# Tuning a Helical Minibinder Against a Bacterial TIGR00153 Family Protein

The starting design is a 71-residue minibinder that lays its second and third helices across a helical face of its target, a bacterial TIGR00153 family protein. All structures and binding changes here are computed, and none has been checked by measurement.

Target: MISQFLAKILPPTENRFYTFFEEAAEVCELSAQLFYQIVHSDPKERDTCLIHTKSYKKRAVDALEGSLTLLNSSFITPIDREDIQLISTSLYKCTKSILKACGNLRSYNIDFYNDIVKNQAEILIRSTEELLNIITSFRKASSLEEVTQISRRIKEIENRGDEILASATEELFSGKYDAIYVLKLRDIYKGIENAVDRCSIISDLIMSVVLKHN

Starting binder: SLYEDLLAWNRGEVPEPDVMTAFERGMRAEGIPAIKYYEAYRRFLELARNARTPEEARRAFEQAVREARAQ

Predicted starting complex, target first:
Amino acid sequence: MISQFLAKILPPTENRFYTFFEEAAEVCELSAQLFYQIVHSDPKERDTCLIHTKSYKKRAVDALEGSLTLLNSSFITPIDREDIQLISTSLYKCTKSILKACGNLRSYNIDFYNDIVKNQAEILIRSTEELLNIITSFRKASSLEEVTQISRRIKEIENRGDEILASATEELFSGKYDAIYVLKLRDIYKGIENAVDRCSIISDLIMSVVLKHN
Amino acid sequence: SLYEDLLAWNRGEVPEPDVMTAFERGMRAEGIPAIKYYEAYRRFLELARNARTPEEARRAFEQAVREARAQ
Repeated sequence: MISQFLAKILPPTENRFYTFFEEAAEVCELSAQLFYQIVHSDPKERDTCLIHTKSYKKRAVDALEGSLTLLNSSFITPIDREDIQLISTSLYKCTKSILKACGNLRSYNIDFYNDIVKNQAEILIRSTEELLNIITSFRKASSLEEVTQISRRIKEIENRGDEILASATEELFSGKYDAIYVLKLRDIYKGIENAVDRCSIISDLIMSVVLKHN
Repeated sequence: SLYEDLLAWNRGEVPEPDVMTAFERGMRAEGIPAIKYYEAYRRFLELARNARTPEEARRAFEQAVREARAQ
């Protein structure tokens, strides 16, 4: 009875690491939603949308620092310490890449959102959604089969993102745009592709951990 | 809750990201795919424009869920 009461009030150390992972993955998805919102809205509304980036960055930092602080104060961890650090930092870097892309839309004064950035926004939302799914499955100790299926979907989404980037790059370097426009759009396209790639990298880290412990 | 956060936001007491976070958690709990969240959020805000009580906000949320599922 008393132990059940304490378990309700003080979650086990193991659950707290996974809680930080989920909080970090949630803010990745929020950041992807923000990018989607910006590129589907009138450019003049961009500054209002960008107000959210400070809050999302703070949440990402808090999740990272929470995980690393807990790591430093824990004798026993549910998985290897190096894996906790890699997952935590990779989740943070994913959000940071997305928020940087959001900020660059303003910094580069992008005044028209083409179909390419809109397609990238959809890919990013799907990738960050599946990232949260694999993190949740990881916490729940779901079967190897379930985790593997999520990882395969993340890879498929990344492959579609790579195809979009390849086609977009060919069009961007077609010779019909001035060099400054090419530099601006290339940075935006690469920024989102990097975030999608990080979702796949985190998925691979989780697969490695799951395989080590099965 | 989302409903109290919406009403507090309308009064200037909490920032919109708190409302957005609570909304997304609610939509995830209802099984709505993330690609639909932006349009569903805009629809929720429209439906809840005149909400004065948590129950009115809840009904707006439930309607936004039904519309997202129908798409």

On binder helix 2, Glu16, Pro17 and Met20 gather around target His52, while Asp18 and Thr21 engage target Arg59. Binder Arg25 and Arg28 form salt bridges with target Glu26 and Glu29, respectively. From helix 3, Ala34, Ile35, Tyr37 and Tyr38 cover a patch that includes target Gln33, Tyr36, Ile125 and Glu129.

Each round mutates the working design, meaning the best binder so far.

## Round 1

Met20, which rests against target His52, is changed to Phe. Predicted affinity decreases relative to the starting design, and Met stays. The variant cannot be placed reliably on the target, so contacts offer no explanation.

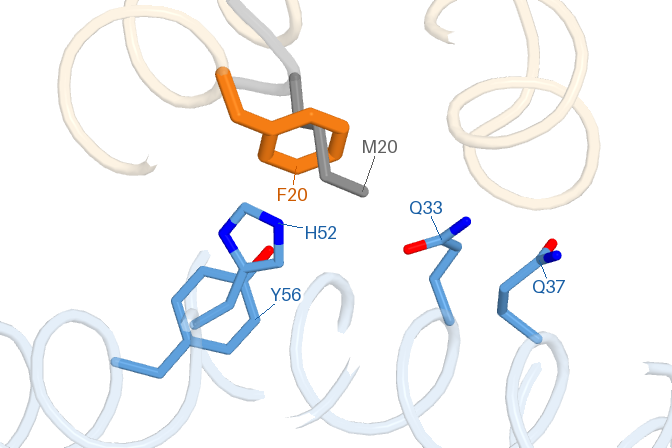
Met20 to Phe near target Gln33, His52 and Tyr56, with the old side chain gray, the new one orange and target residues blue. Each close-up shows one of several predicted models, with close polar atoms joined by dashes; the text goes by what most predictions agree on, which may be fewer bonds.

## Round 2

The mutations are Glu16 to Asp, Arg28 to Phe and Tyr37 to Trp. On the target, Glu16 touches His52, Arg28 meets Glu29 and Leu132, and Tyr37 lies against Gln33. Their combined effect is to reduce predicted binding sharply. No dependable complex emerges. Losing a salt bridge or adding bulky rings could be responsible.

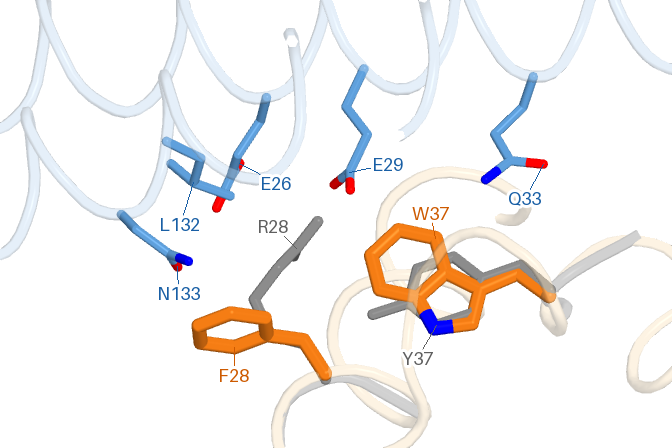
Arg28 to Phe and Tyr37 to Trp, overlaid on the earlier pose near target Glu29, Gln33 and Leu132.

## Round 3

Ala48, on helix 3 with no lasting target contact, becomes Ser. Against the working design, modelled binding is much stronger, and Ser48 is carried forward.

The serine makes no lasting contact either. Elsewhere, binder Thr21 gains packing against target Leu30, and binder Arg25 against target Glu26. Binder Arg28 trades its salt bridge for a hydrogen bond to target Asn133. The benefit seems indirect, perhaps arising from how the helices settle.

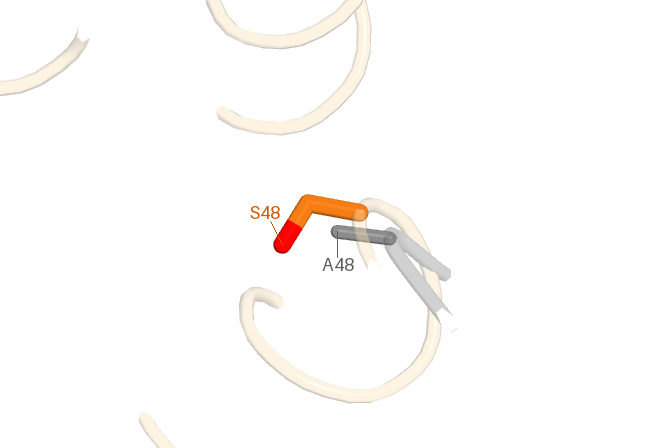
Ala48 to Ser, with no target residue near enough to draw.

## Round 4

This round combines Arg28 to Ala, Ala34 to Asn and Tyr38 to Phe. Arg28 reaches target Leu132, Asn133 and Thr136, the Ala34 backbone hydrogen-bonds to target Gln33 and Glu129, and Tyr38 meets target Tyr36, Gln37 and Ser41. Predicted engagement fades markedly, and the variant is dropped. Its placement is uncertain, though Ala clearly cannot supply the arginine's side-chain hydrogen bonds.

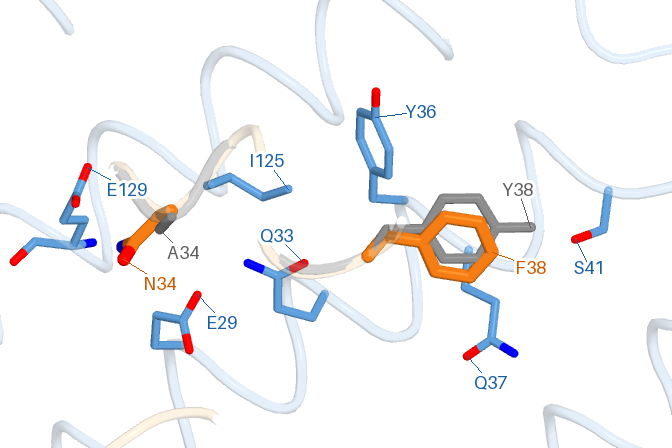
Tyr38 to Phe and Ala34 to Asn, overlaid on the earlier pose near target Gln33, Tyr36, Ser41 and Glu129.

## Round 5

Glu24 on helix 2 becomes Ala. The glutamate lies against target Leu30 and close to target Glu29. Computed affinity rises above that of the working design, so Ala24 is kept.

Alanine only grazes Leu30, and binder Met20 picks up target Gln33. The likely benefit is relief of repulsion between two neighboring negative charges.

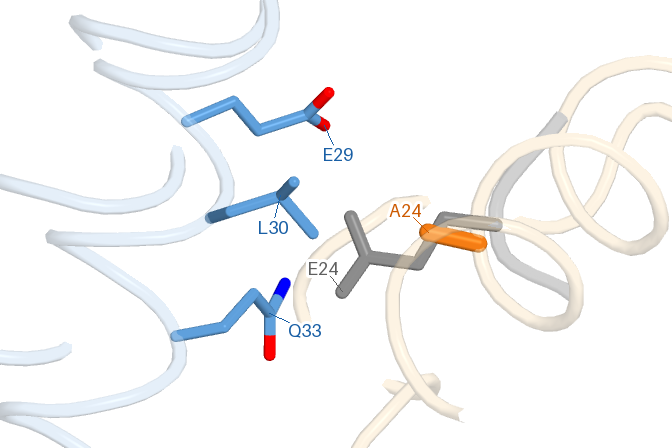
Glu24 to Ala beside target Glu29, Leu30 and Gln33.

## Round 6

The mutations are Pro17 to Val, Pro33 to Ala and Lys36 to Ser. Pro17 brushes target His52, the loop residue Pro33 brushes target Glu129, and Lys36 has no stable partner on the target. Predicted affinity decreases, and the set is discarded.

None of the new residues holds a target contact. The binder shifts and loses packing at Met20, Thr21 and Arg25, which may account for the decline.

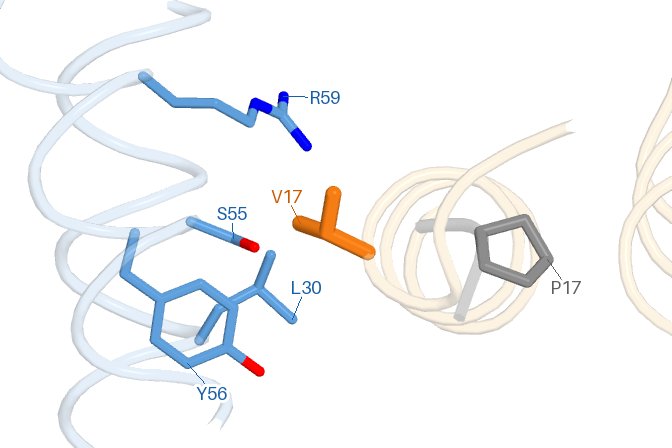
Pro17 to Val near target Ser55, Tyr56 and Arg59, with the old binder overlaid on the new pose.

## Round 7

Pro17, at the edge of target His52, now changes to Val alone. In essence, this leaves predicted binding as it was, and Pro remains.

Valine reaches target Ser55, Tyr56 and Arg59. However, binder Met20 moves from target Gln33 to His52, and packing on target Leu30 and Tyr36 is reduced. Gains and losses appear to cancel.

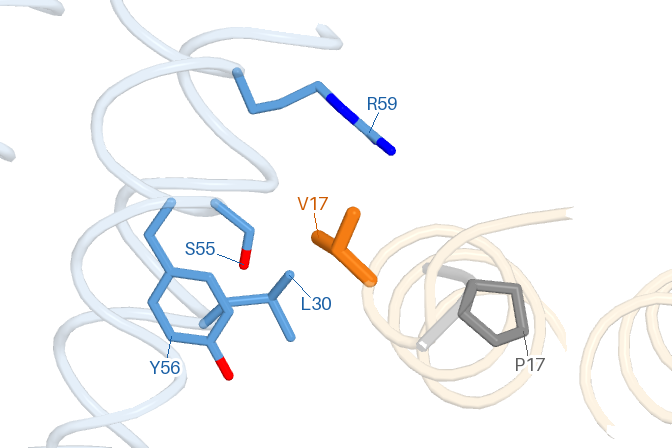
Pro17 to Val alone near target Leu30, Ser55, Tyr56 and Arg59, with the old binder overlaid on the new pose.

## Round 8

Glu16 to Leu, Arg25 to Gln and Tyr38 to Arg come together. Glu16 skims target Thr48, Ile51 and His52, Arg25 pairs with target Glu26, and Tyr38 sits on target Tyr36 and Gln37. Compared with the working design, predicted binding is far weaker. There is no trustworthy pose, but removing both a salt bridge and an aromatic contact is a plausible cause.

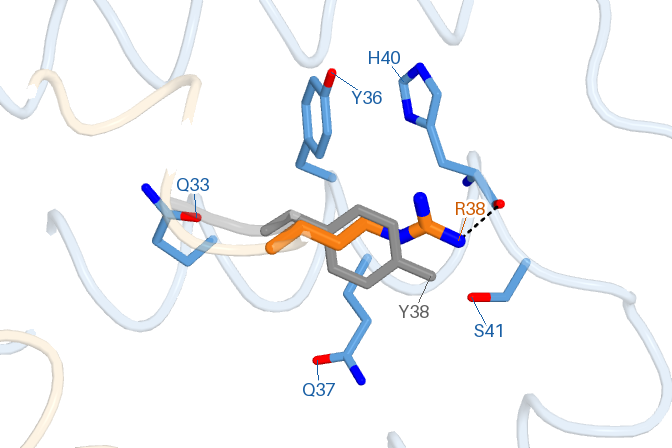
Tyr38 to Arg near target Tyr36, Gln37, His40 and Ser41.

## Round 9

The mutations are Glu16 to Leu, Pro17 to Ser and Arg25 to Asn. The first two positions lightly touch target His52, and the third pairs with target Glu26. Modelled engagement fades steeply, leaving no reliable placement. As in Round 8, both Glu16 and Arg25 are replaced, so their effects cannot be separated.

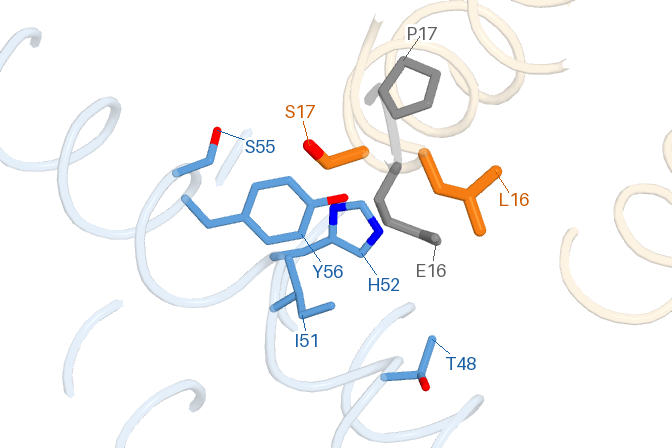
Glu16 to Leu and Pro17 to Ser, overlaid on the earlier pose near target Thr48, Ile51 and His52.

## Round 10

Tyr38 becomes Phe, removing the hydroxyl from a residue that hydrogen-bonds to target Ser41. Predicted affinity stays about level with the working design, which keeps Tyr. The Phe ring still rests on target Tyr36 and Gln37, suggesting that packing matters more here than the hydrogen bond.

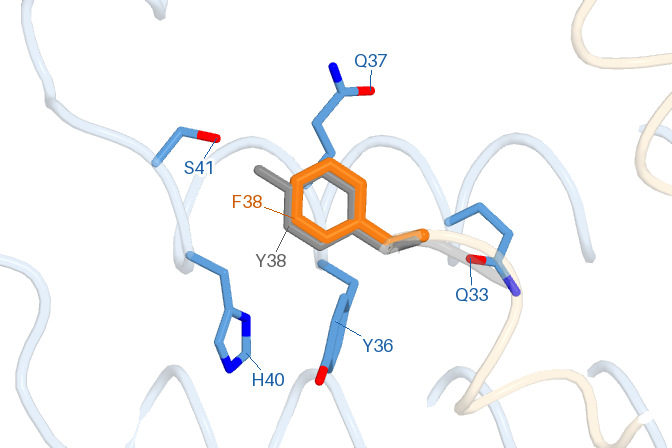
Tyr38 to Phe beside target Tyr36, Gln37 and Ser41.

## Round 11

This round joins Asp5 to Leu, Pro17 to Val and Met20 to Phe. Asp5, on helix 1, has no lasting target contact, Pro17 grazes target His52, and Met20 touches target Gln33. Predicted affinity increases, and all three mutations enter the working design.

Val17 settles against target His52, Ser55 and Tyr56, Phe20 covers target Leu30 and Gln33, and Leu5 stays off the interface. Broader nonpolar packing may explain the gain, but no single mutation earns the credit. On their own, Val17 is neutral and Phe20, in the starting design, is unfavorable, so context seems to matter.

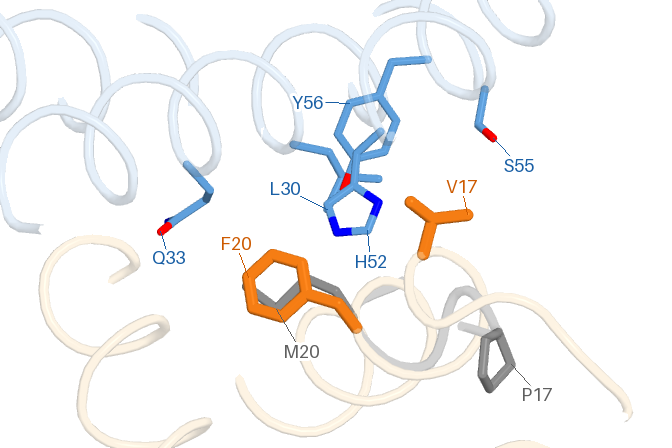
Pro17 to Val and Met20 to Phe near target Leu30, Gln33, His52 and Tyr56, with the old binder overlaid on the new pose.

## Round 12

Tyr37, which lies against target Gln33, becomes Arg. The effect is to reduce predicted binding, and Tyr is retained.

Arginine keeps the Gln33 contact and adds a salt bridge to target Glu29, but binder Val17 and Arg25 lose packing on target His52 and Glu26. The new charge pair apparently does not repay those losses.

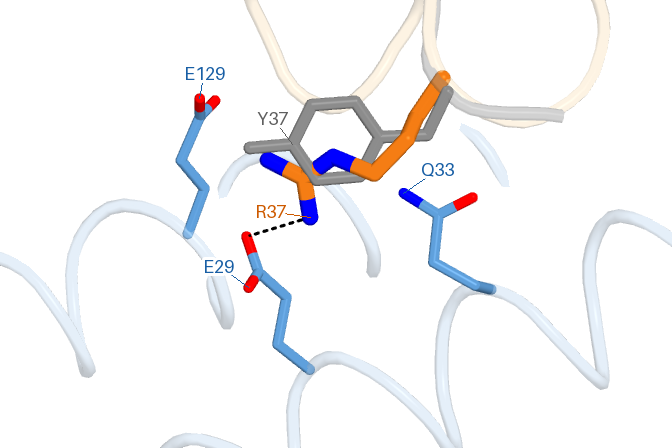
Tyr37 to Arg near target Glu29, Gln33 and Glu129.

## Round 13

Arg25 becomes Gln. The arginine forms a salt bridge with target Glu26, while also lying near the positive target Arg59. Relative to the working design, computed binding is far weaker.

Glutamine still touches Glu26 and hydrogen-bonds to it, so the missing charge is the likely cause. The same loss may contribute in Rounds 8 and 9.

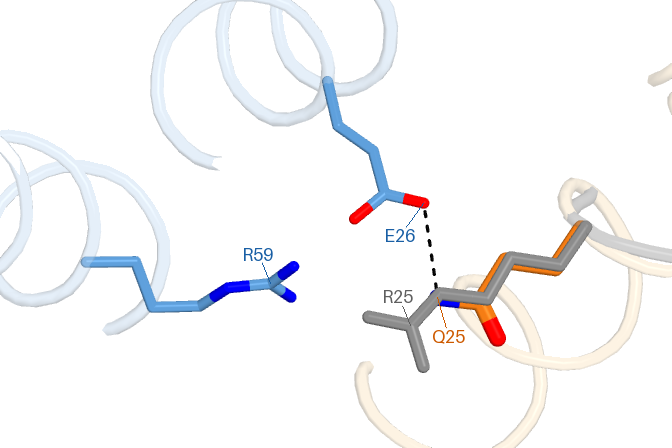
Arg25 to Gln with target Glu26 and Arg59.

## Round 14

The mutations are Glu16 to Ala, Val17 to Thr and Arg28 to Val. Glu16 and Val17 sit by target His52, while Arg28 lies on target Leu132 and hydrogen-bonds to Asn133 and Thr136. Engagement is predicted to fade severely, with no credible pose. All three variants replacing Arg28 fare badly, although none isolates it.

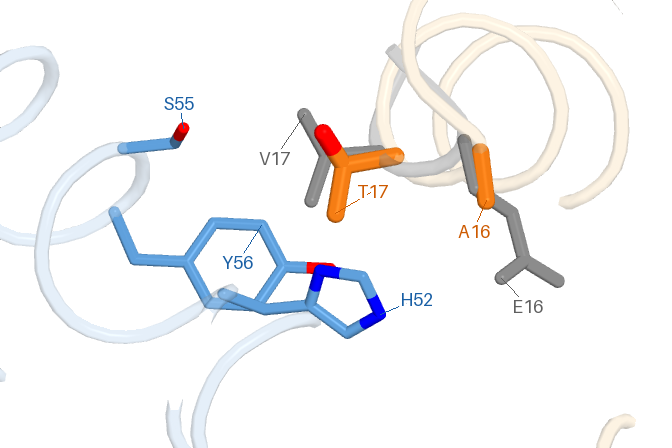
Val17 to Thr and Glu16 to Ala, overlaid on the earlier pose near target His52, Ser55 and Tyr56.

## Round 15

Ala34, which nestles against target Glu129 and makes backbone hydrogen bonds to it and Gln33, becomes Asp. Predicted affinity sinks far below that of the working design. The pose is unresolved, but a larger, negative side chain probably fits poorly near target Glu29 and Glu129.

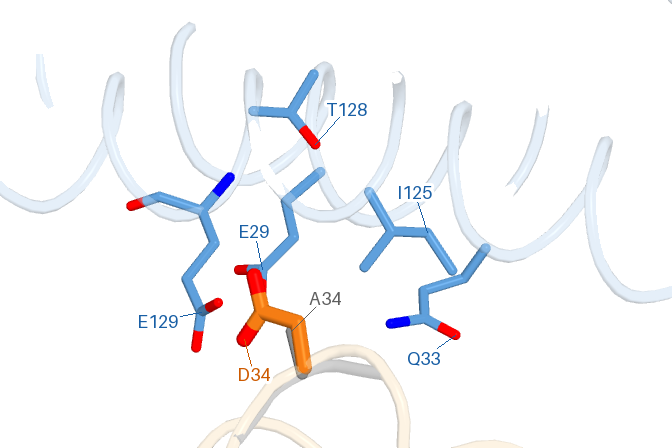
Ala34 to Asp, overlaid on the earlier pose near target Glu29, Gln33 and Glu129.

## Round 16

The same Ala34, beside target Gln33 and Glu129, becomes Arg. Predicted affinity decreases greatly, and Ala stays.

Arginine forms salt bridges with target Glu29 and Glu129, yet the backbone bond to Glu129 disappears, as do both hydrogen bonds from binder Arg28. Since either charge fares badly, size is the likelier constraint.

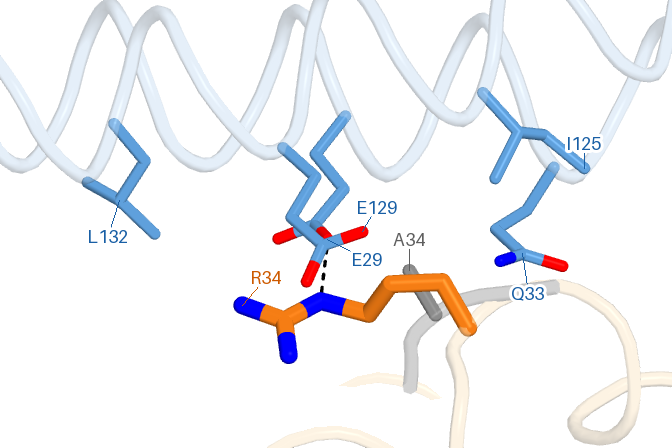
Ala34 to Arg among target Glu29, Gln33, Ile125 and Glu129.

## The final design and what the target wants

The best design comes from Round 11 and carries Asp5 to Leu, Pro17 to Val, Met20 to Phe, Glu24 to Ala and Ala48 to Ser. It is predicted to bind far better than the start, with a confidently modelled interface.

Final binder: SLYELLLAWNRGEVPEVDVFTAFARGMRAEGIPAIKYYEAYRRFLELSRNARTPEEARRAFEQAVREARAQ

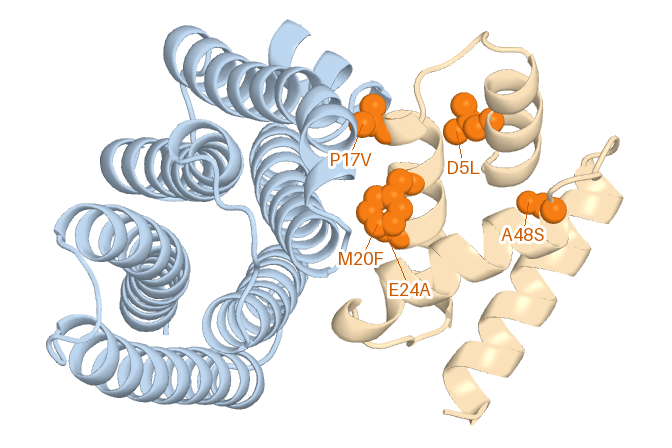
The final complex, with the target pale blue, the binder pale orange and the mutated side chains as orange spheres.

On binder helix 2, the predictions favor a positive Arg25 facing target Glu26 and a small, neutral residue at 24 near target Glu29. Nonpolar Val17 and Phe20, adopted together with Leu5, cover target His52, Tyr56 and Leu30, while binder Thr21 hydrogen-bonds to target Arg59. Less certainly, position 28 needs a long hydrogen-bond donor reaching target Asn133 and Thr136.

On helix 3, they favor a small Ala34 that lets the backbone approach the target, Tyr37 against target Gln33, an aromatic ring at 38, and Ser48 outside the interface. Binder Ile35, never varied, supplies nonpolar contact with target Tyr36 and Ile125.

The predictions argue against placing acidic residues beside the target's glutamates, neutralizing position 25, enlarging position 34, or adding salt bridges at the expense of existing packing and hydrogen bonds.